Designing an antibody against a Bradyrhizobium nuclear transport factor 2 family protein

The surface our antibody Fv covers is made mostly of beta strands, bordered by a helix and loops. It belongs to a nuclear transport factor 2 family protein from Bradyrhizobium.

Target sequence: MLKALFASASLAALALATPARAQEAKHDAEKLAVAYQDCVGKHDAACVASLYSKEGVQINPGGVFSDLKATYEKSFKDGTDHIVIRVSHVQPLSNDLVVADGDTDIFIKNDKGETKKVTMF

Starting antibody: VH: QVHLVQSGSELKKPGASVKVSCKASGYPIKHLEIKWVRQAPGQGLEWMGWIMDLFGGQAYAQGFTGRFVFSLDTSVDTAFLEISSLKTEDTGIYYCATNAPTDYDEDEPDPPITNVWGRGTLVTVSS VL: QSVLTQPPSASGTPGQSVNISCSGSSSNIGSTDVYWYQQLPGTAPKLLIYRNNQRASGVPDRFSGSKSDTSASLAISGLRSEDEADYYCATREIGSATMLFGGGTKLTVL

Backbone model:
Amino acid sequence: MLKALFASASLAALALATPARAQEAKHDAEKLAVAYQDCVGKHDAACVASLYSKEGVQINPGGVFSDLKATYEKSFKDGTDHIVIRVSHVQPLSNDLVVADGDTDIFIKNDKGETKKVTMF
Amino acid sequence: QVHLVQSGSELKKPGASVKVSCKASGYPIKHLEIKWVRQAPGQGLEWMGWIMDLFGGQAYAQGFTGRFVFSLDTSVDTAFLEISSLKTEDTGIYYCATNAPTDYDEDEPDPPITNVWGRGTLVTVSS
Amino acid sequence: QSVLTQPPSASGTPGQSVNISCSGSSSNIGSTDVYWYQQLPGTAPKLLIYRNNQRASGVPDRFSGSKSDTSASLAISGLRSEDEADYYCATREIGSATMLFGGGTKLTVL
């Protein structure tokens, strides 16, 4: 059973249900990052919210499921177009928990249709 | 070309409050992550934390979770740091910083971060 | 929890090279990217090195960064008098939403 942990801005973590080697943990973190990118690129706030694990520590802080959805809906209205997540370092903490670190590029479209990139870590 | 312009020096007595401003120009602050850094006289740099409007995020470093409050007013592109119940050990220079936005371009895959700094605001707390 | 340790001072003569070390642990330098900042007297910090070994825009190539295991190093070759400044390493503790600075190194160019 995969459990994931992402901190706001730049911290991401994965928890694996089976014993994990560092290279396998990194692949799982990257797969979750791709799923996250796909949900955001579709502007599907419910999709984003569905990636959070109830069994692990929260990725991106939030209380109830509806708060997360509303947060991303506002972000899309504010111009968020898509994101790119780069997983750089992964450390298994236990058989069921992985911590990952990386950066996020946020691509924002303004009222003129121009896209700018803001990077967070 | 984002720039951060900070408010002027403050002289306060212990027990007072202070609110330091950091105005962004050249880019809307609602899309920036604003970081705060303290430097006590003759001492090193300390990360205090960060705030951003996008995704509603903020975080405070250990030691800054009580009397220190970050806020944003996106209508005037300004970030604020408020320090309440000032102590003499709060004396120092307070910097705001951010990551410069870049044009959408595949040629720069790993942009720098925390590369734009305000000039700092000196807060002096003395009786 | 580990603190990023830098020597409090370093010195060299014009034209020489100097290395400034930053020692941490597996949960910070060993797991996350390292940044280096220069602070000239009376000024705001300036980014020199990001992501371990990338020079920021306008930084001369005589400045370079590296890391190995749980330590990082800033190398400055061809020292000049204008390099006299305080130098800080910074990184993030894995699992933390905020960064850490090293204690800083005062570089004197004699």

All structures and outcomes here are computed, not measured, with each mutation judged from a predicted interface. H: and L: mark the antibody's heavy and light chains, unprefixed residues are the target's, and numbering is sequential along each chain. Each design is made from, and compared with, the best so far, which we call the working design.

Problem. The starting antibody has no reliably predicted position on the target, so we have no contacts to consult. What does H:K35R + H:D110S, in CDR-H1 and CDR-H3, do?

Solution. It ranks far better and becomes the working design. H:R35 hydrogen-bonds to the backbone of F121, while H:S110 grazes K117. Arginine's reach may help, as may removing a negative charge, but we cannot separate the two.

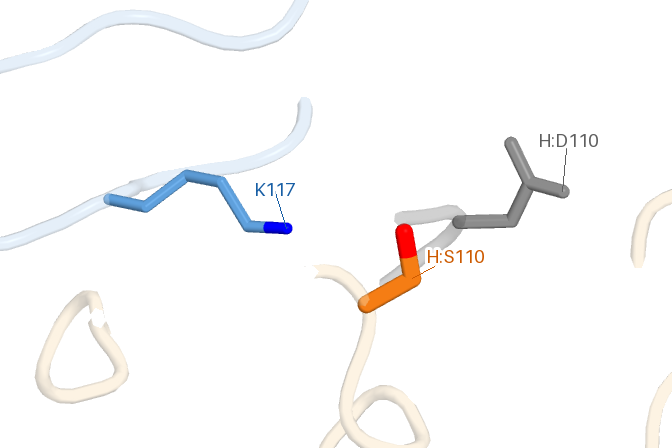
H:D110S near target K117, with the old binder laid onto the new pose, the old side chain gray, the new one orange and the target blue. These views use one predicted model apiece and draw its polar contacts as dashes; some don't hold up in repeat predictions, and the text doesn't count them.

Problem. H:R35 bonds to F121, and H:T102 in CDR-H3 pairs backbone to backbone with K117. How does H:R35M + H:T102S fare?

Solution. The calculation strongly disfavors it. Serine preserves the backbone pairing, but methionine only rests against F121, whose backbone now bonds to H:E33. The salt bridge from H:K30 to D78 also disappears. Losing arginine's hydrogen bond is one plausible cost.

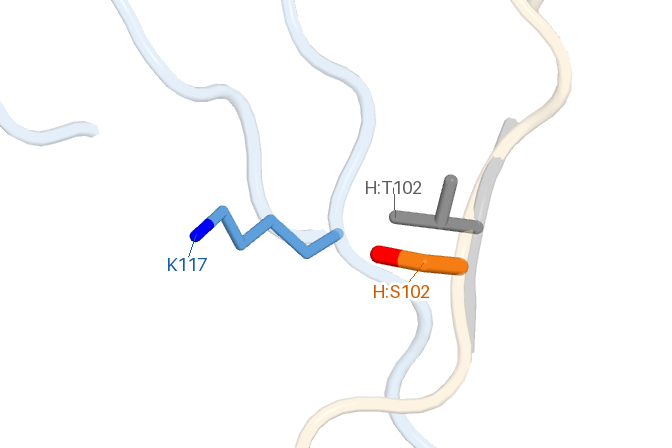
H:T102S beside target K117.

Problem. H:L54 in CDR-H2 lies against S75 and I106, while H:P101 in CDR-H3 skims K116 through V118. What follows from H:L54F + H:P101V?

Solution. The ranking hardly moves, and we keep the working design. Phenylalanine contacts I106 and M120, and valine meets K116. These hydrophobic replacements may simply exchange comparable contacts.

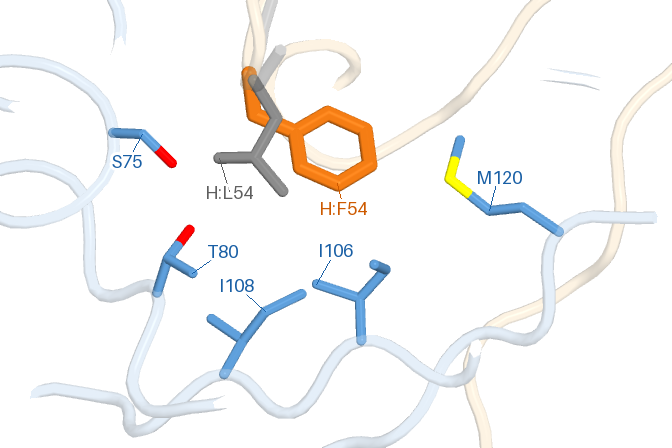
H:L54F among target S75, T80, I106, I108 and M120.

Problem. H:A59 in CDR-H2 brushes G63, and the framework residue L:Y50 leans on F121. What about H:A59I + L:Y50S?

Solution. This design ranks worse. Isoleucine only just reaches P61, serine retains little contact with F121, and H:K30 loses D78. The extra bulk at one site probably fails to repay the missing aromatic ring at the other.

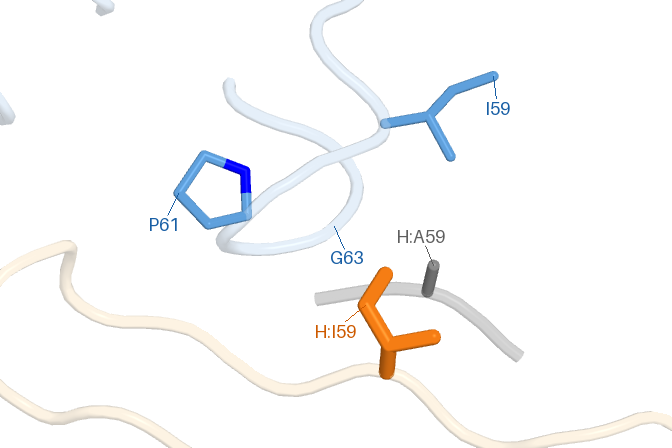
H:A59I with the target's I59, P61 and G63.

Problem. H:Y27 in CDR-H1 rests against K116, and H:T102 pairs with the K117 backbone. Where does H:Y27S + H:T102S land?

Solution. It ranks about level and is not carried forward. H:S27 has no lasting contact, while H:S102 keeps the pairing and adds a hydrogen bond to the K117 backbone. Either the tyrosine is dispensable or gains nearby, including closer contact by H:P101, offset its loss.

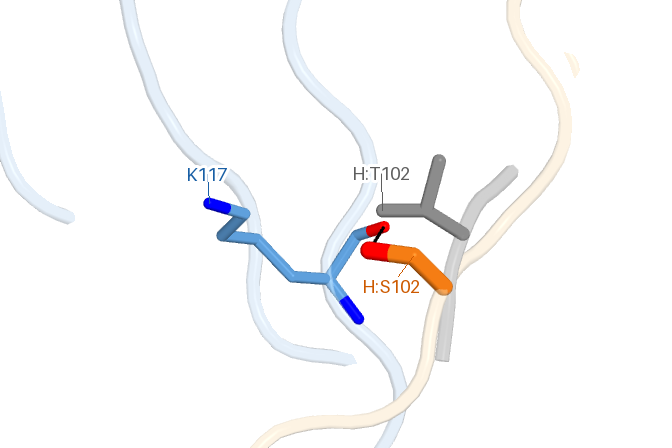
H:T102S next to target K117.

Problem. H:E33 in CDR-H1 contacts M120, and H:S110 grazes K117. What happens with H:E33I + H:S110D, which restores the original aspartate?

Solution. It ranks far worse. Both new residues keep their predecessors' contacts, so these do not explain the drop. Elsewhere, H:K30 loses its salt bridge and H:L54 leaves S75. We cannot blame either mutation alone.

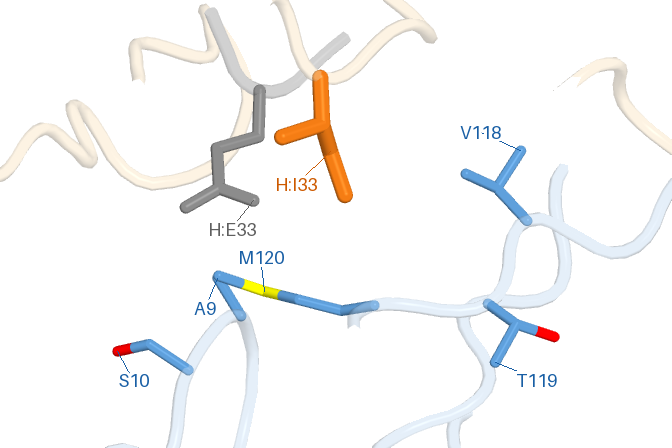
H:E33I with target A9, S10, V118, T119 and M120.

Problem. H:L54 touches S75 and I106, and L:T32 in CDR-L1 sits against D101. How does H:L54I + L:T32D compare?

Solution. The pair is heavily disfavored, and the antibody shifts on the target. Isoleucine keeps I106 but not S75, the new aspartate lies near D101, and H:G56 loses its backbone bond to S66. Repulsion between the acids and isoleucine's different branching could both contribute.

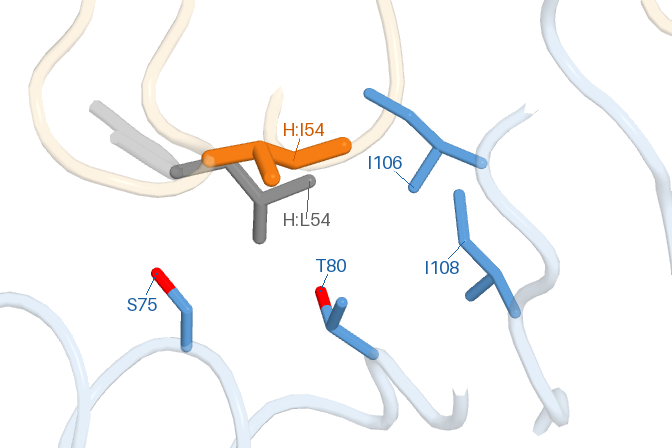
H:L54I among target S75, T80, I106 and I108.

Problem. H:Y27 lies against K116, whereas L:S96 in CDR-L3 has no consistent partner. What do you expect of H:Y27Q + L:S96G?

Solution. The design ranks far worse, with an altered pose. Glutamine only brushes K116, glycine finds no partner, and H:L54 trades S75 and I106 for I108. Since the tyrosine was removed earlier without net cost, its loss is an incomplete explanation. Glycine might loosen its loop, but the contacts leave the cause open.

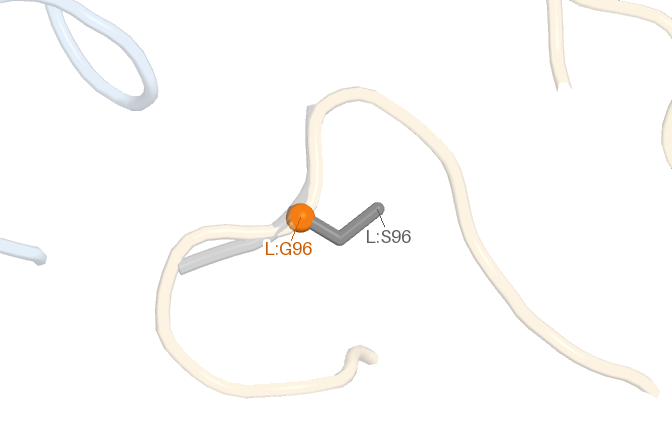
L:S96G, with the old binder laid onto the new pose and no target residue near enough to draw.

Problem. H:K30 in CDR-H1 forms a salt bridge with D78, and H:D103 in CDR-H3 forms one with K116. What comes of H:K30S + H:D103E?

Solution. The calculation has no clear preference, so the working design stays. Serine gives up the first bridge, while glutamate keeps the second and also lies against K116. H:H31 gains contact with D78. Gains and losses may cancel, and the D78 bridge appears not to be essential.

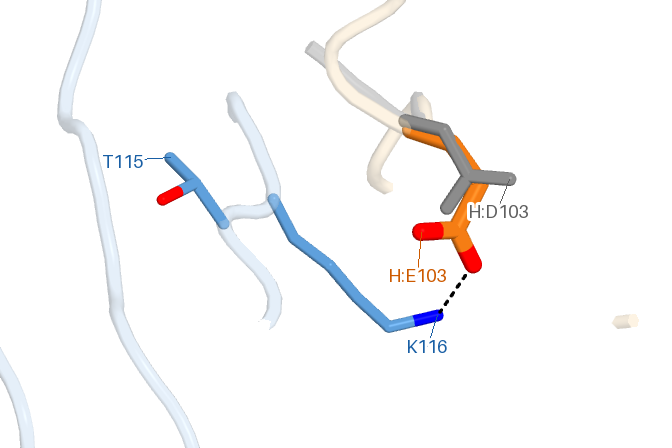
H:D103E beside target T115 and K116.

Problem. In CDR-L1, L:S31 hydrogen-bonds to Q91 and L:T32 contacts D101. How does L:S31V + L:T32S do?

Solution. It is disfavored. Valine, lacking a hydroxyl, loses the Q91 bond and settles against H89, while the smaller serine scarcely reaches D101. The loop probably fits these polar strands less well.

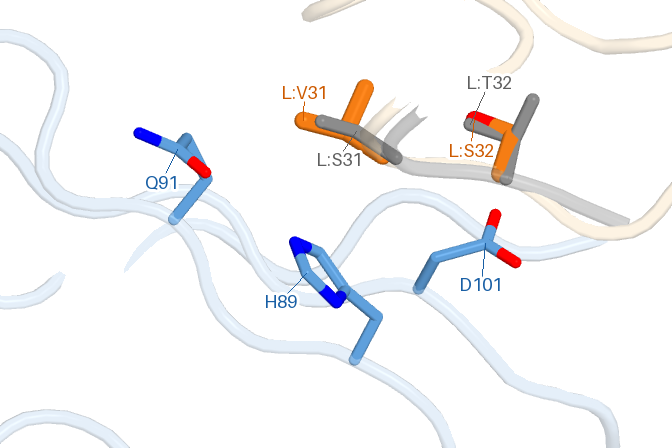
L:S31V + L:T32S with target H89, Q91 and D101.

Problem. The backbone of H:P109 in CDR-H3 bonds to K117. L:R92 in CDR-L3 makes a salt bridge with D101 and bonds to the backbones of G102 and F121. What is the effect of H:P109Q + L:R92Y?

Solution. The ranking is far worse. Glutamine has no stable contact. Tyrosine touches K3 and F121 and keeps a bond to the F121 backbone, but loses D101 and G102. Leaving D101 without this positive partner may be costly, as may losing proline's rigidity.

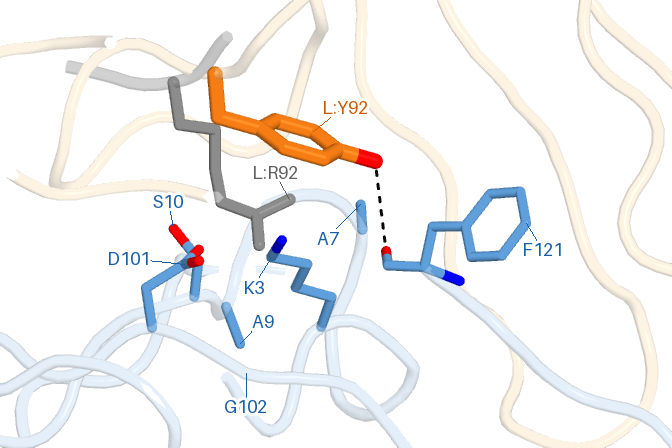
L:R92Y with target residues including K3, D101, G102 and F121.

Problem. H:W50 in CDR-H2 leans on F65. L:D33 in CDR-L1 bonds to H89 and sits near the similarly charged D103. Where does H:W50Q + L:D33L rank?

Solution. It roughly ties and is not adopted. Glutamine lets go of F65, and CDR-H2 loses backbone bonds to V64 and S66. Leucine fits against S88, G102 and D103, and its backbone bonds to D101. Those contacts and reduced repulsion may balance the heavy chain's losses.

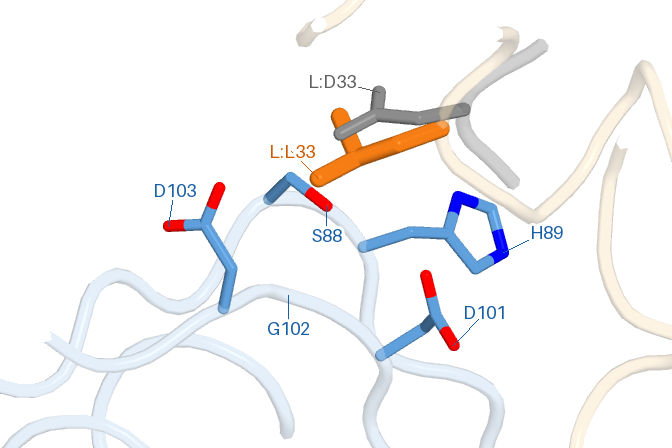
L:D33L among target S88, H89, D101, G102 and D103.

Problem. H:I113 in CDR-H3 nestles against T119 and F121, and L:T32 against D101. What does H:I113W + L:T32Q bring?

Solution. The calculation disfavors it by a wide margin. The antibody moves, tryptophan keeps F121 but loses T119, and glutamine merely skims H89 and D101. One or both replacements may be too large for the previous fit.

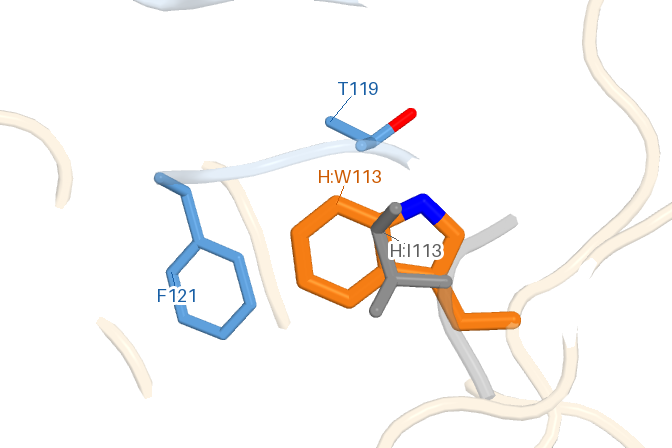
H:I113W beside target T119 and F121.

Problem. H:R35 bonds to the F121 backbone, and H:D103 pairs its charge with K116. How does H:R35L + H:D103Y turn out?

Solution. It ranks worse. Leucine touches F121 without the hydrogen bond, and tyrosine makes only glancing contact with T115 and K116. H:E33 again bonds to F121, but this apparently cannot make up for the lost polar interactions.

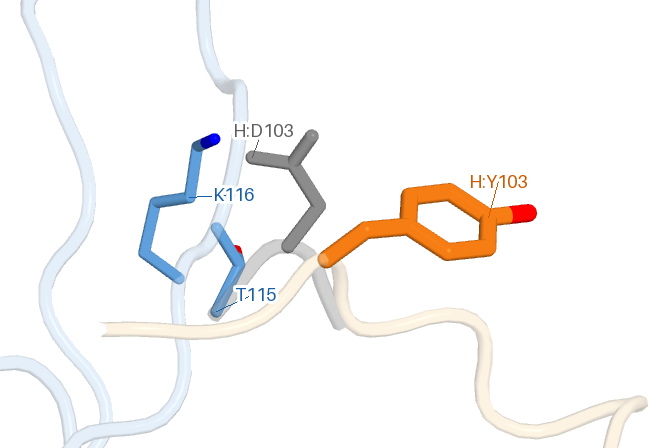
H:D103Y beside target T115 and K116.

Problem. H:H31 in CDR-H1 bonds to the D78 backbone and touches I108, while L:E93 in CDR-L3 has no persistent contact. What about H:H31Y + L:E93D?

Solution. The calculation favors it, and it becomes the working design. Tyrosine keeps both of histidine's interactions and also lies against D78. L:D93 still has no partner, though neighboring L:I94 moves from Q91 to target L93. The larger ring may fill its site better, but an indirect light-chain effect is also possible.

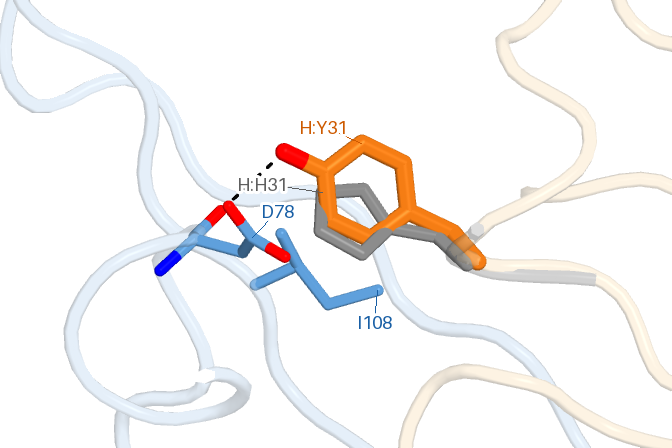
H:H31Y with target D78 and I108.

Problem. H:I113 contacts T119 and F121. L:T32 rests on D101 and now bonds through its backbone to H89. What results from H:I113Q + L:T32H?

Solution. This design ranks far worse. Histidine touches and hydrogen-bonds to D101, but the backbone bond to H89 is gone, and glutamine holds neither T119 nor F121. Lost hydrophobic contact, a disturbed CDR-L1, or both could be responsible.

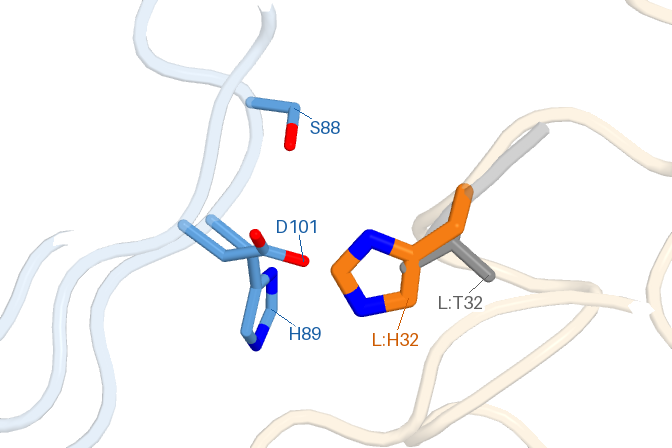
L:T32H near target S88, H89 and D101, with the old binder laid onto the new pose.

The best design overall carries H:H31Y + H:K35R + H:D110S + L:E93D. It ranks far better than the start and has a confidently predicted interface, although whether it really binds is unknown.

Final antibody: VH: QVHLVQSGSELKKPGASVKVSCKASGYPIKYLEIRWVRQAPGQGLEWMGWIMDLFGGQAYAQGFTGRFVFSLDTSVDTAFLEISSLKTEDTGIYYCATNAPTDYDEDEPSPPITNVWGRGTLVTVSS VL: QSVLTQPPSASGTPGQSVNISCSGSSSNIGSTDVYWYQQLPGTAPKLLIYRNNQRASGVPDRFSGSKSDTSASLAISGLRSEDEADYYCATRDIGSATMLFGGGTKLTVL

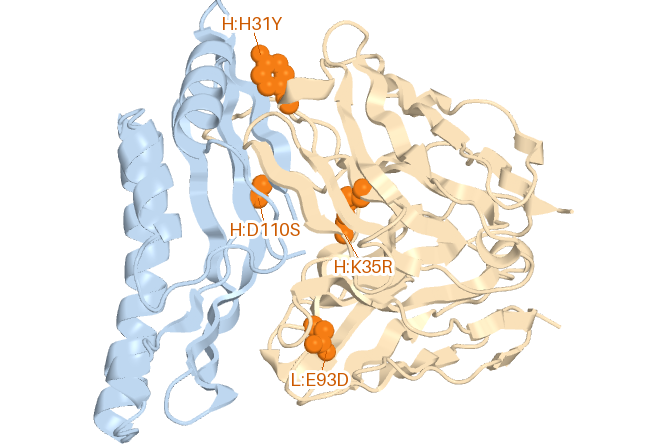
The final complex, with the target pale blue, the antibody pale orange and side chains that differ from the start as orange spheres.

What, then, does this target want? Because the mutations come in pairs, our answers for single positions are inferences. The predictions favor surrounding F121 with hydrophobic and aromatic side chains, namely H:I113, L:Y35, L:L47 and L:Y50, while H:T102 and H:Y104 pair their backbones with the strand at K117 and T115. They favor arginine at H:35, although its bond to F121 is not evident in the final model, and at L:92, opposite D101. Either acid at H:103 suits K116. Near the helix, they favor tyrosine at H:31 and accept leucine or phenylalanine at H:54, beside I106.

Designs that replace H:R35, L:R92, H:I113, L:Y50 or L:T32 are all disfavored, so the predictions argue against neutralizing those arginines, thinning the contacts around F121, or exchanging the compact threonine beside D101 for an acidic, smaller or larger residue. They leave more freedom at H:30, H:50, H:101 and L:33, at least where another change can compensate.